Biochemist: How can a nanobody grip a site where greasy side chains lie among charged and polar groups that water already satisfies? Our target is a DUF2203 domain-containing protein from unclassified Acidobacteriota.

Target sequence: MGSTQGFARLFTVEEANALIPGLRPVVEELLGTFREIRAEIEEAAGQAKLPLGSPELGKHLEERAVAPRLFDKVKRLIERIHSNGCLVNGPEAGLIDFPCLFNNEIVFLCWKYGEPGIGYWHRIPDGFAGRQPLLDLSSPEEGARVH

Starting nanobody: QVQLVESGGGLVQPGGSLRLSCAASGFMFGLYAMNWVRQPPGKGLEWVSGIDDDGQTTTYADSVEGRFTIIRDNDKKMVYLQMTSLKTEDTAVYYCAKDPHTLSPPRGGPGLLDSEGQGTQVTVSS

Modelled complex:
Amino acid sequence: MGSTQGFARLFTVEEANALIPGLRPVVEELLGTFREIRAEIEEAAGQAKLPLGSPELGKHLEERAVAPRLFDKVKRLIERIHSNGCLVNGPEAGLIDFPCLFNNEIVFLCWKYGEPGIGYWHRIPDGFAGRQPLLDLSSPEEGARVH
Amino acid sequence: QVQLVESGGGLVQPGGSLRLSCAASGFMFGLYAMNWVRQPPGKGLEWVSGIDDDGQTTTYADSVEGRFTIIRDNDKKMVYLQMTSLKTEDTAVYYCAKDPHTLSPPRGGPGLLDSEGQGTQVTVSS
Repeated sequence: MGSTQGFARLFTVEEANALIPGLRPVVEELLGTFREIRAEIEEAAGQAKLPLGSPELGKHLEERAVAPRLFDKVKRLIERIHSNGCLVNGPEAGLIDFPCLFNNEIVFLCWKYGEPGIGYWHRIPDGFAGRQPLLDLSSPEEGARVH
Repeated sequence: QVQLVESGGGLVQPGGSLRLSCAASGFMFGLYAMNWVRQPPGKGLEWVSGIDDDGQTTTYADSVEGRFTIIRDNDKKMVYLQMTSLKTEDTAVYYCAKDPHTLSPPRGGPGLLDSEGQGTQVTVSS
């Protein structure tokens, strides 16, 4: 018994693919922002001679103020992606899920930044690691389709 | 490297109260909805409650609504479950869990939740 509600939109493969050219630059900027966050953390850890992930490093980062601006930018980029009705699964890996009705079950069409388009899907409990190629679908009416 | 550490469980009588805590680290806490799930003795996981990334939307299983309150503190990276009017049926190991999608509202139910801690035992017995 999973969630029974909550998806703003269900996609066909065609509809999801149509969004990818516009999403690609937004996801690229999101990934770039995460690289900037990691660089800030690594620089602070080196200067303070503190282990990555230590509570003491977290305190140093809070005192610098730069991390809050980058965090806000990440949230704005994620919200911009979500405004299309898709979901950011792994923001640091550029993983986007598109809700889709397949055989009377809601599943996720799955796109990772760098892939040319929608090539995979997974059941909600299976996650990205359990994704299957779309070529396993037997027909458009049995595959990822909105009606 | 996601870490979720639950605490605050214990033995209480029916009608009693407890407050569970969950300390989170290793991920950008403010980007994720958080949930409490529980595992009663000999049963599978049951979803209990969820809260969105900024704490404005909360959801509850029918069995706990009106008795439990989920709260988060993003500055301290903490999630809490305030439990009141406890019943013997609430006996379970309680786990804190993060939603895999960022900035998602809690949808309710045990669906795709990708990280849990070791849990904290709550025992309600007369």

Structural biologist: Every structure and effect here is predicted, and none rests on measurement. Numbering runs sequentially along each chain, without an antibody scheme. Each design mutates the nanobody and is compared with the parent sequence, the best so far.

Biochemist: Summarise what D53E does to binding.

Structural biologist: Predicted binding is essentially unaltered, so D53 stays. It forms a salt bridge with target K75, whereas the longer glutamate finds no steady partner. That bridge seems to contribute little.

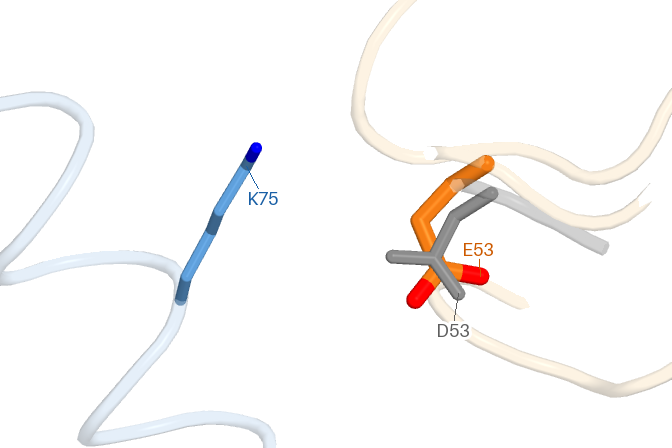
D53E beside target K75, with the old side chain gray, the new one orange and target residues blue. Dashes in these pictures mark polar contacts in a single prediction; only those that persist from model to model count as bonds in the text.

Biochemist: True or false: T102R changes binding very little.

Structural biologist: False; predicted binding deteriorates. T102 rests against target I78 and P91 and hydrogen-bonds with H82 and V88. Arginine yields no reliable bound structure, perhaps because a long, charged chain fits poorly there.

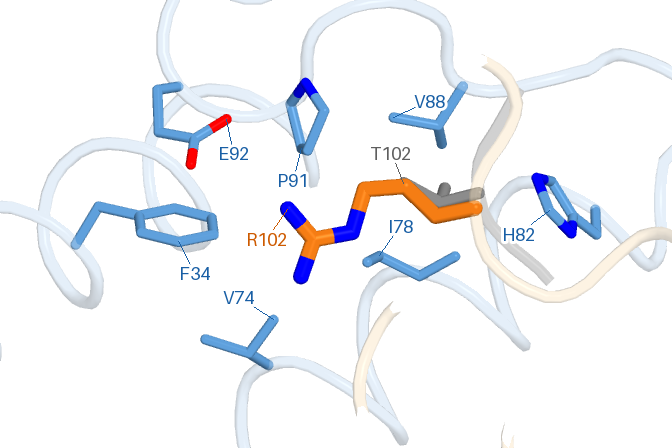
T102R with target F34, I78, H82, V88 and P91.

Biochemist: Does M28Y bind less or more avidly than the parent sequence?

Structural biologist: More avidly, by prediction, and it is carried forward. Tyrosine keeps methionine's contacts with target F34, I37 and F71, and adds packing and a hydrogen bond with E92. A ring tipped with a hydroxyl plausibly suits this greasy patch with an acidic edge.

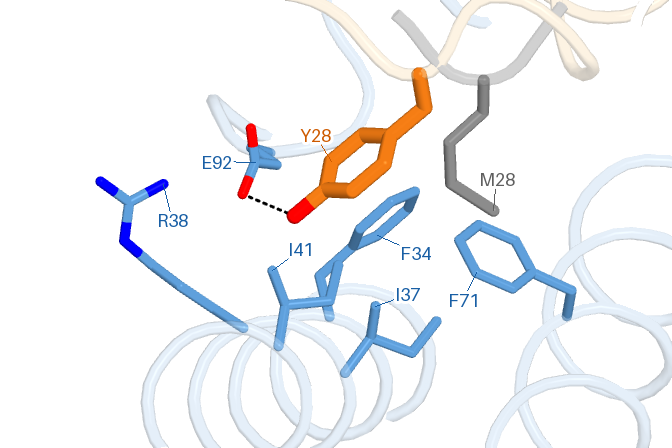
M28Y with target F34, I37, F71 and E92.

Biochemist: Quick question: does R107A improve binding?

Structural biologist: No, computed binding stays about the same, and R107 remains. It only grazes target F7 and L87, so alanine, which makes no lasting contact, probably has little to lose.

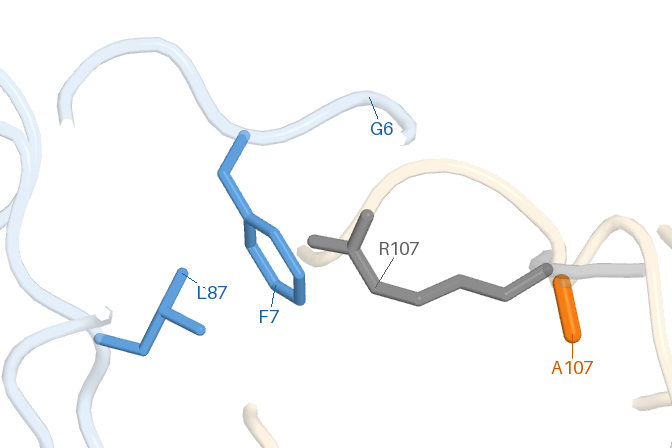
R107A with target G6, F7 and L87.

Biochemist: What is the consequence of H101Q?

Structural biologist: Reduced binding is predicted. H101 lies against target strand residues L87, V88, N89 and F108, and hydrogen-bonds to D97. Glutamine retains only L87 and N89, suggesting that its flexible amide covers this surface less well than a ring.

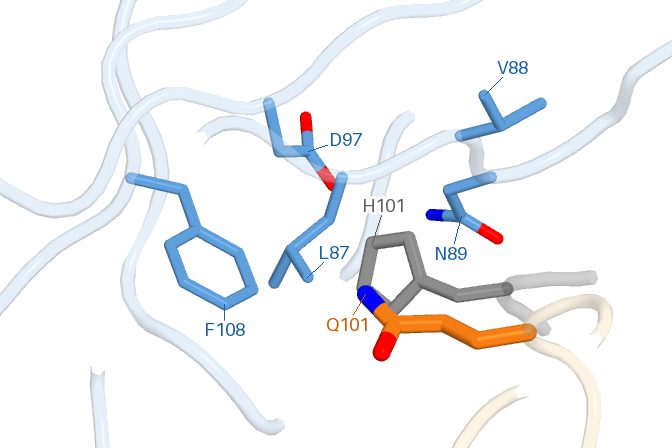
H101Q with target L87, V88, N89, D97 and F108.

Biochemist: True or false: H101K makes little difference.

Structural biologist: False; modelled binding deteriorates sharply. No dependable bound arrangement emerges, so I can only infer that lysine is a poor substitute for histidine against the target's strands.

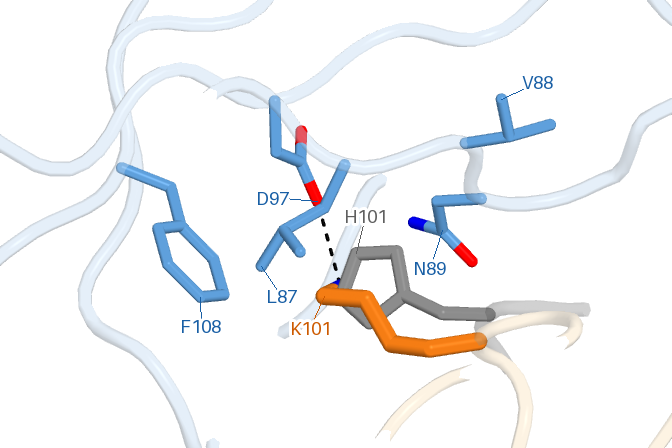
H101K with target L87, V88, N89, D97 and F108.

Biochemist: Would L103D bind less or more avidly?

Structural biologist: Less avidly, the prediction says. Leucine's packing against target K75 and I78 gives way to a hydrogen bond with H82, while binder T102 loses its backbone bond to that histidine. A short carboxylate apparently cannot replace the nonpolar contact.

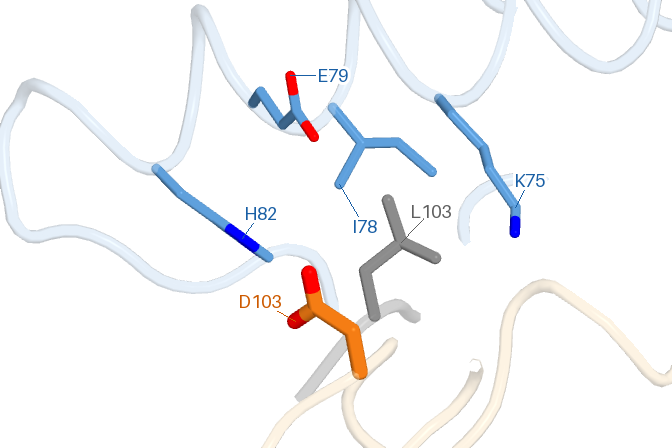
L103D with target K75, I78, E79 and H82.

Biochemist: Does G109N make it bind better?

Structural biologist: Yes, predicted binding goes up, and N109 joins Y28 in the parent sequence. Glycine has no steady contact and asparagine merely brushes target Q5, so the contacts do not explain the gain.

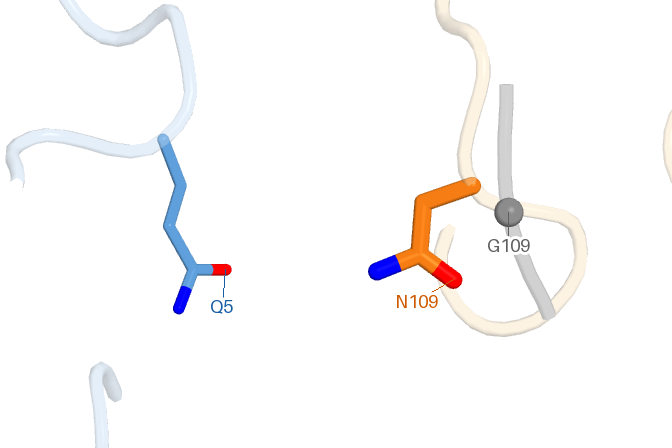
G109N beside target Q5.

Biochemist: Summarise the effect of H101K on this new parent sequence.

Structural biologist: Greatly reduced binding is predicted. Lysine keeps histidine's packing partners except target V88, and forms a salt bridge with D97. Elsewhere, binder Y32 gains target P91, but binder Y28 loses target F71 and its hydrogen bond to E92, and binder T102 loses its bond to target H82. Accommodating the charge may unsettle the wider interface.

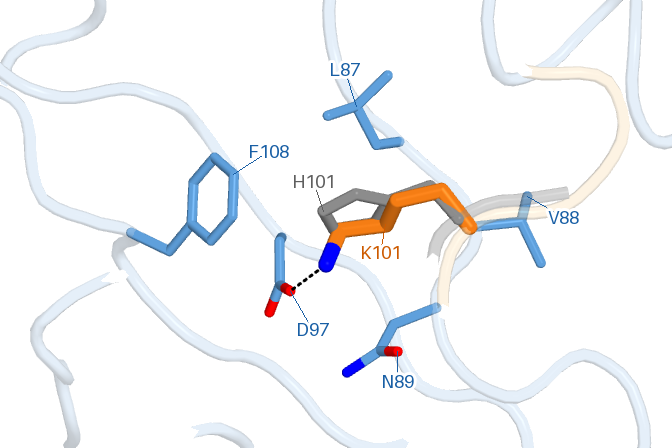
H101K among target L87, V88, N89, D97 and F108.

Biochemist: True or false: Y28S leaves binding much as it is.

Structural biologist: False; computed binding weakens. Serine still hydrogen-bonds to target E92 but gives up the packing against F34, F71 and E92. A hydroxyl alone seems insufficient without the ring.

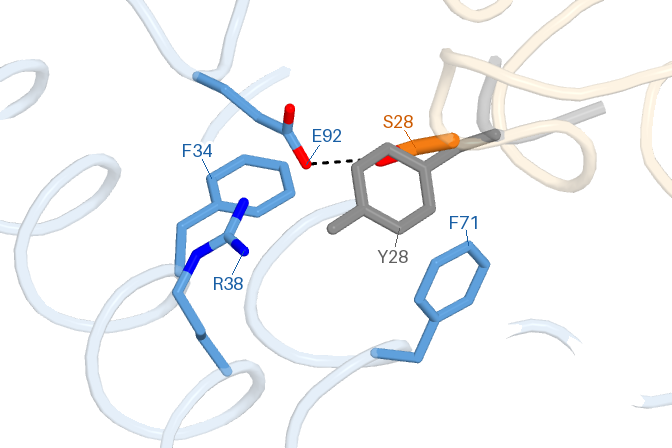
Y28S with target F34, R38, F71 and E92.

Biochemist: On the current parent sequence, does T102R bind less or more avidly?

Structural biologist: Far less avidly, as modelled. Arginine holds none of threonine's contacts. Binder H101 picks up a backbone bond to target H82, but binder L103 leaves target K75 and I78, and binder Y28 loses its bond to target E92. The loop probably shifts because the site cannot house arginine.

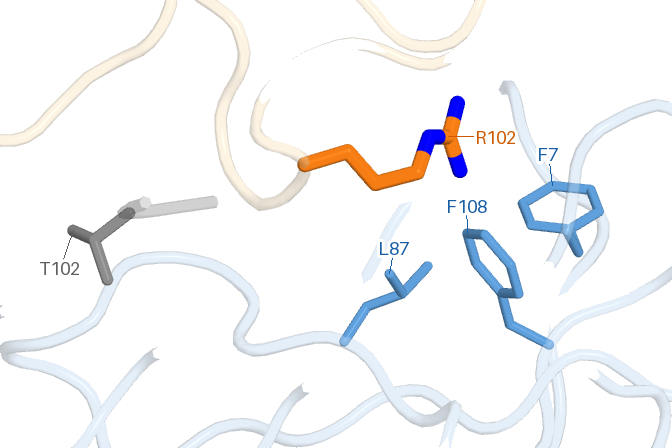
T102R, with the old binder laid onto the new pose, and target F7, L87 and F108.

Biochemist: Does H101I improve binding?

Structural biologist: No, predicted binding stays about level, so H101 is kept. Isoleucine lies against target L87, N89 and F108, while the V88 and D97 contacts go, as does binder T102's bond to target H82. Uncharged bulk reaching F108 may make up for those hydrogen bonds.

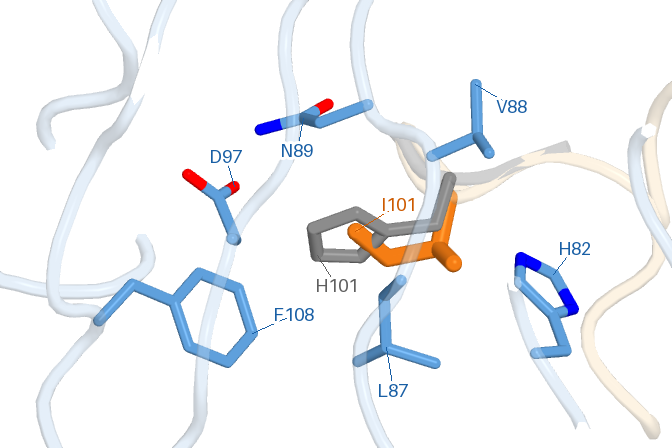
H101I with target H82, L87, N89, D97 and F108.

Biochemist: What does H101N do to binding?

Structural biologist: It is predicted to reduce it greatly. Asparagine only skims target H82, V88 and N89, and is probably too short and polar to cover L87 and F108. Binder Y28 and Y32 gain contacts with target I37 and P91, respectively, but the hydrogen bonds from binder Y28 to target E92 and from binder T102 to target H82 disappear.

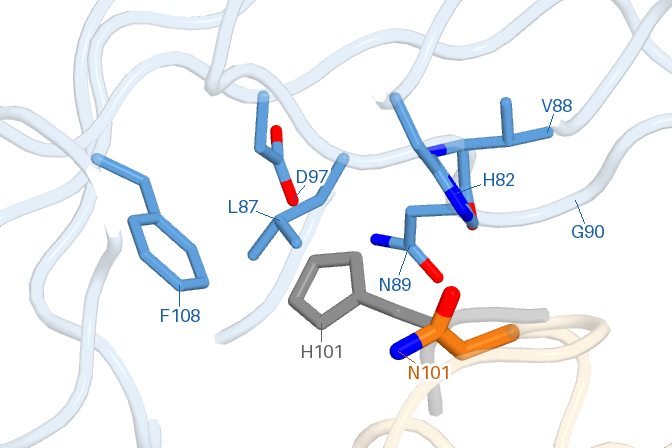
H101N with target H82, L87, V88, N89 and F108.

Biochemist: True or false: T102L changes binding very little.

Structural biologist: False; predicted binding improves greatly, and this becomes the parent sequence. Leucine gives up threonine's side-chain hydrogen bond but keeps the backbone bonds to target H82 and V88. Its packing extends from target I78 and P91 to F34, V88 and G90, suggesting a hydrophobic pocket that threonine underfills. Binder P100 also gains a backbone bond with target G90, and binder Y28 trades packing against target E92 for I37 and P91.

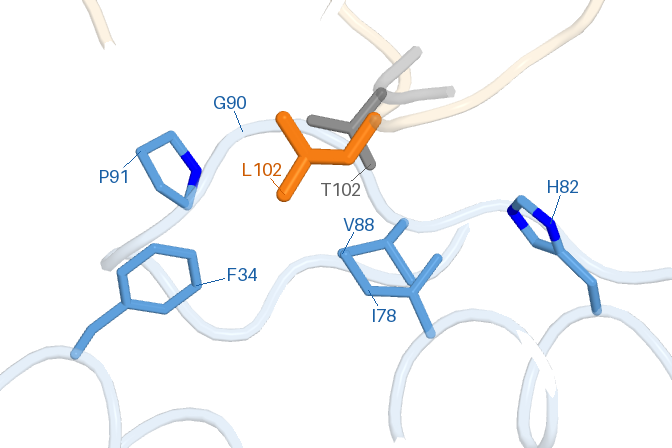
T102L with target F34, I78, H82, V88, G90 and P91.

Biochemist: Is D54K less or more avid than the parent sequence?

Structural biologist: Less avid, by prediction. Neither aspartate nor lysine touches the target steadily, so the contacts leave the cost of this charge reversal unexplained.

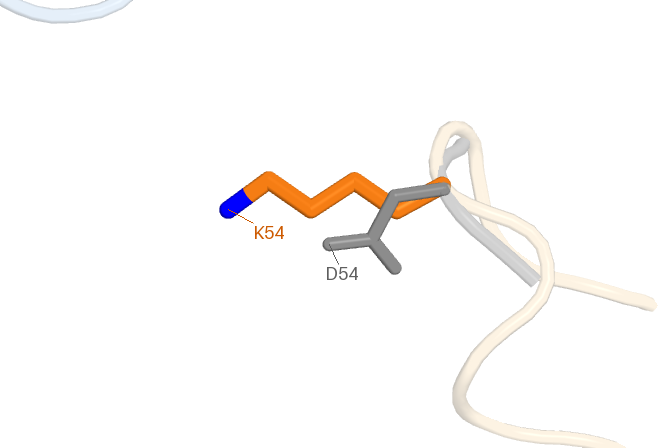
D54K, with no target residue close enough to be drawn.

Biochemist: Quick question: does R107K help?

Structural biologist: No, expected binding stays about the same, and arginine remains. In this parent sequence, R107 leans on target F7 and hydrogen-bonds to the backbone of G6. Lysine lies against both without that bond, apparently an even trade.

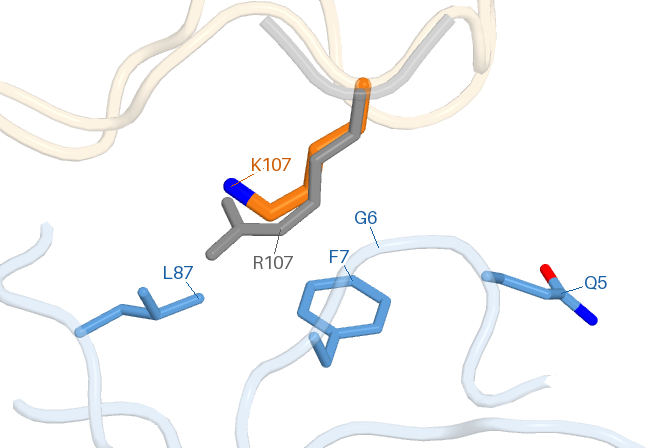
R107K with target Q5, G6, F7 and L87.

Biochemist: Summarise the consequence of S104W.

Structural biologist: Much weaker binding is predicted. Serine hardly reaches target H82 and L87; tryptophan presses against both, and binder R107 loses its bond to target G6. The large ring may crowd the loop despite the added contact.

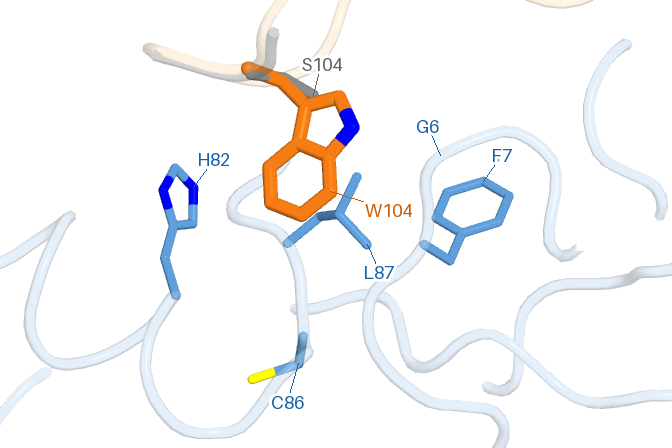
S104W with target G6, F7, H82, C86 and L87.

Biochemist: Which design comes out best overall?

Structural biologist: M28Y/T102L/G109N, which is predicted to bind far better than the start, with a confidently modelled interface.

Its sequence: QVQLVESGGGLVQPGGSLRLSCAASGFYFGLYAMNWVRQPPGKGLEWVSGIDDDGQTTTYADSVEGRFTIIRDNDKKMVYLQMTSLKTEDTAVYYCAKDPHLLSPPRGNPGLLDSEGQGTQVTVSS

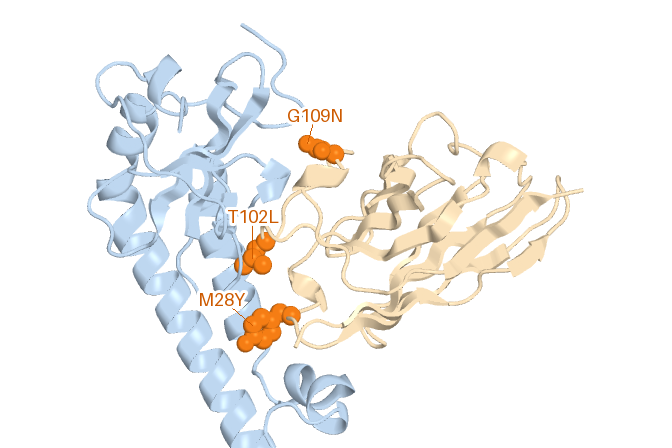
The final complex, target pale blue and binder pale orange, with the M28Y/T102L/G109N side chains as orange spheres.

Biochemist: So what does this target want from a binder?

Structural biologist: The predictions favor nonpolar packing around a loop held by backbone hydrogen bonds. At binder position 102, they prefer leucine, set among target F34, I78, V88 and P91. Binder 101 takes histidine or isoleucine, both covering target L87 and F108. Binder 103 suits leucine against target K75 and I78, and binder 28 suits tyrosine against target F34, I37 and F71. Asparagine at binder 109 is favored for unclear reasons, while binder 53 and 107 tolerate the mutations tried.

On the binder, the predictions argue against arginine at 102, lysine or an amide at 101, aspartate at 103, serine at 28, tryptophan at 104 and lysine at 54. A new salt bridge or hydrogen bond seems a poor bargain here when it costs hydrophobic packing.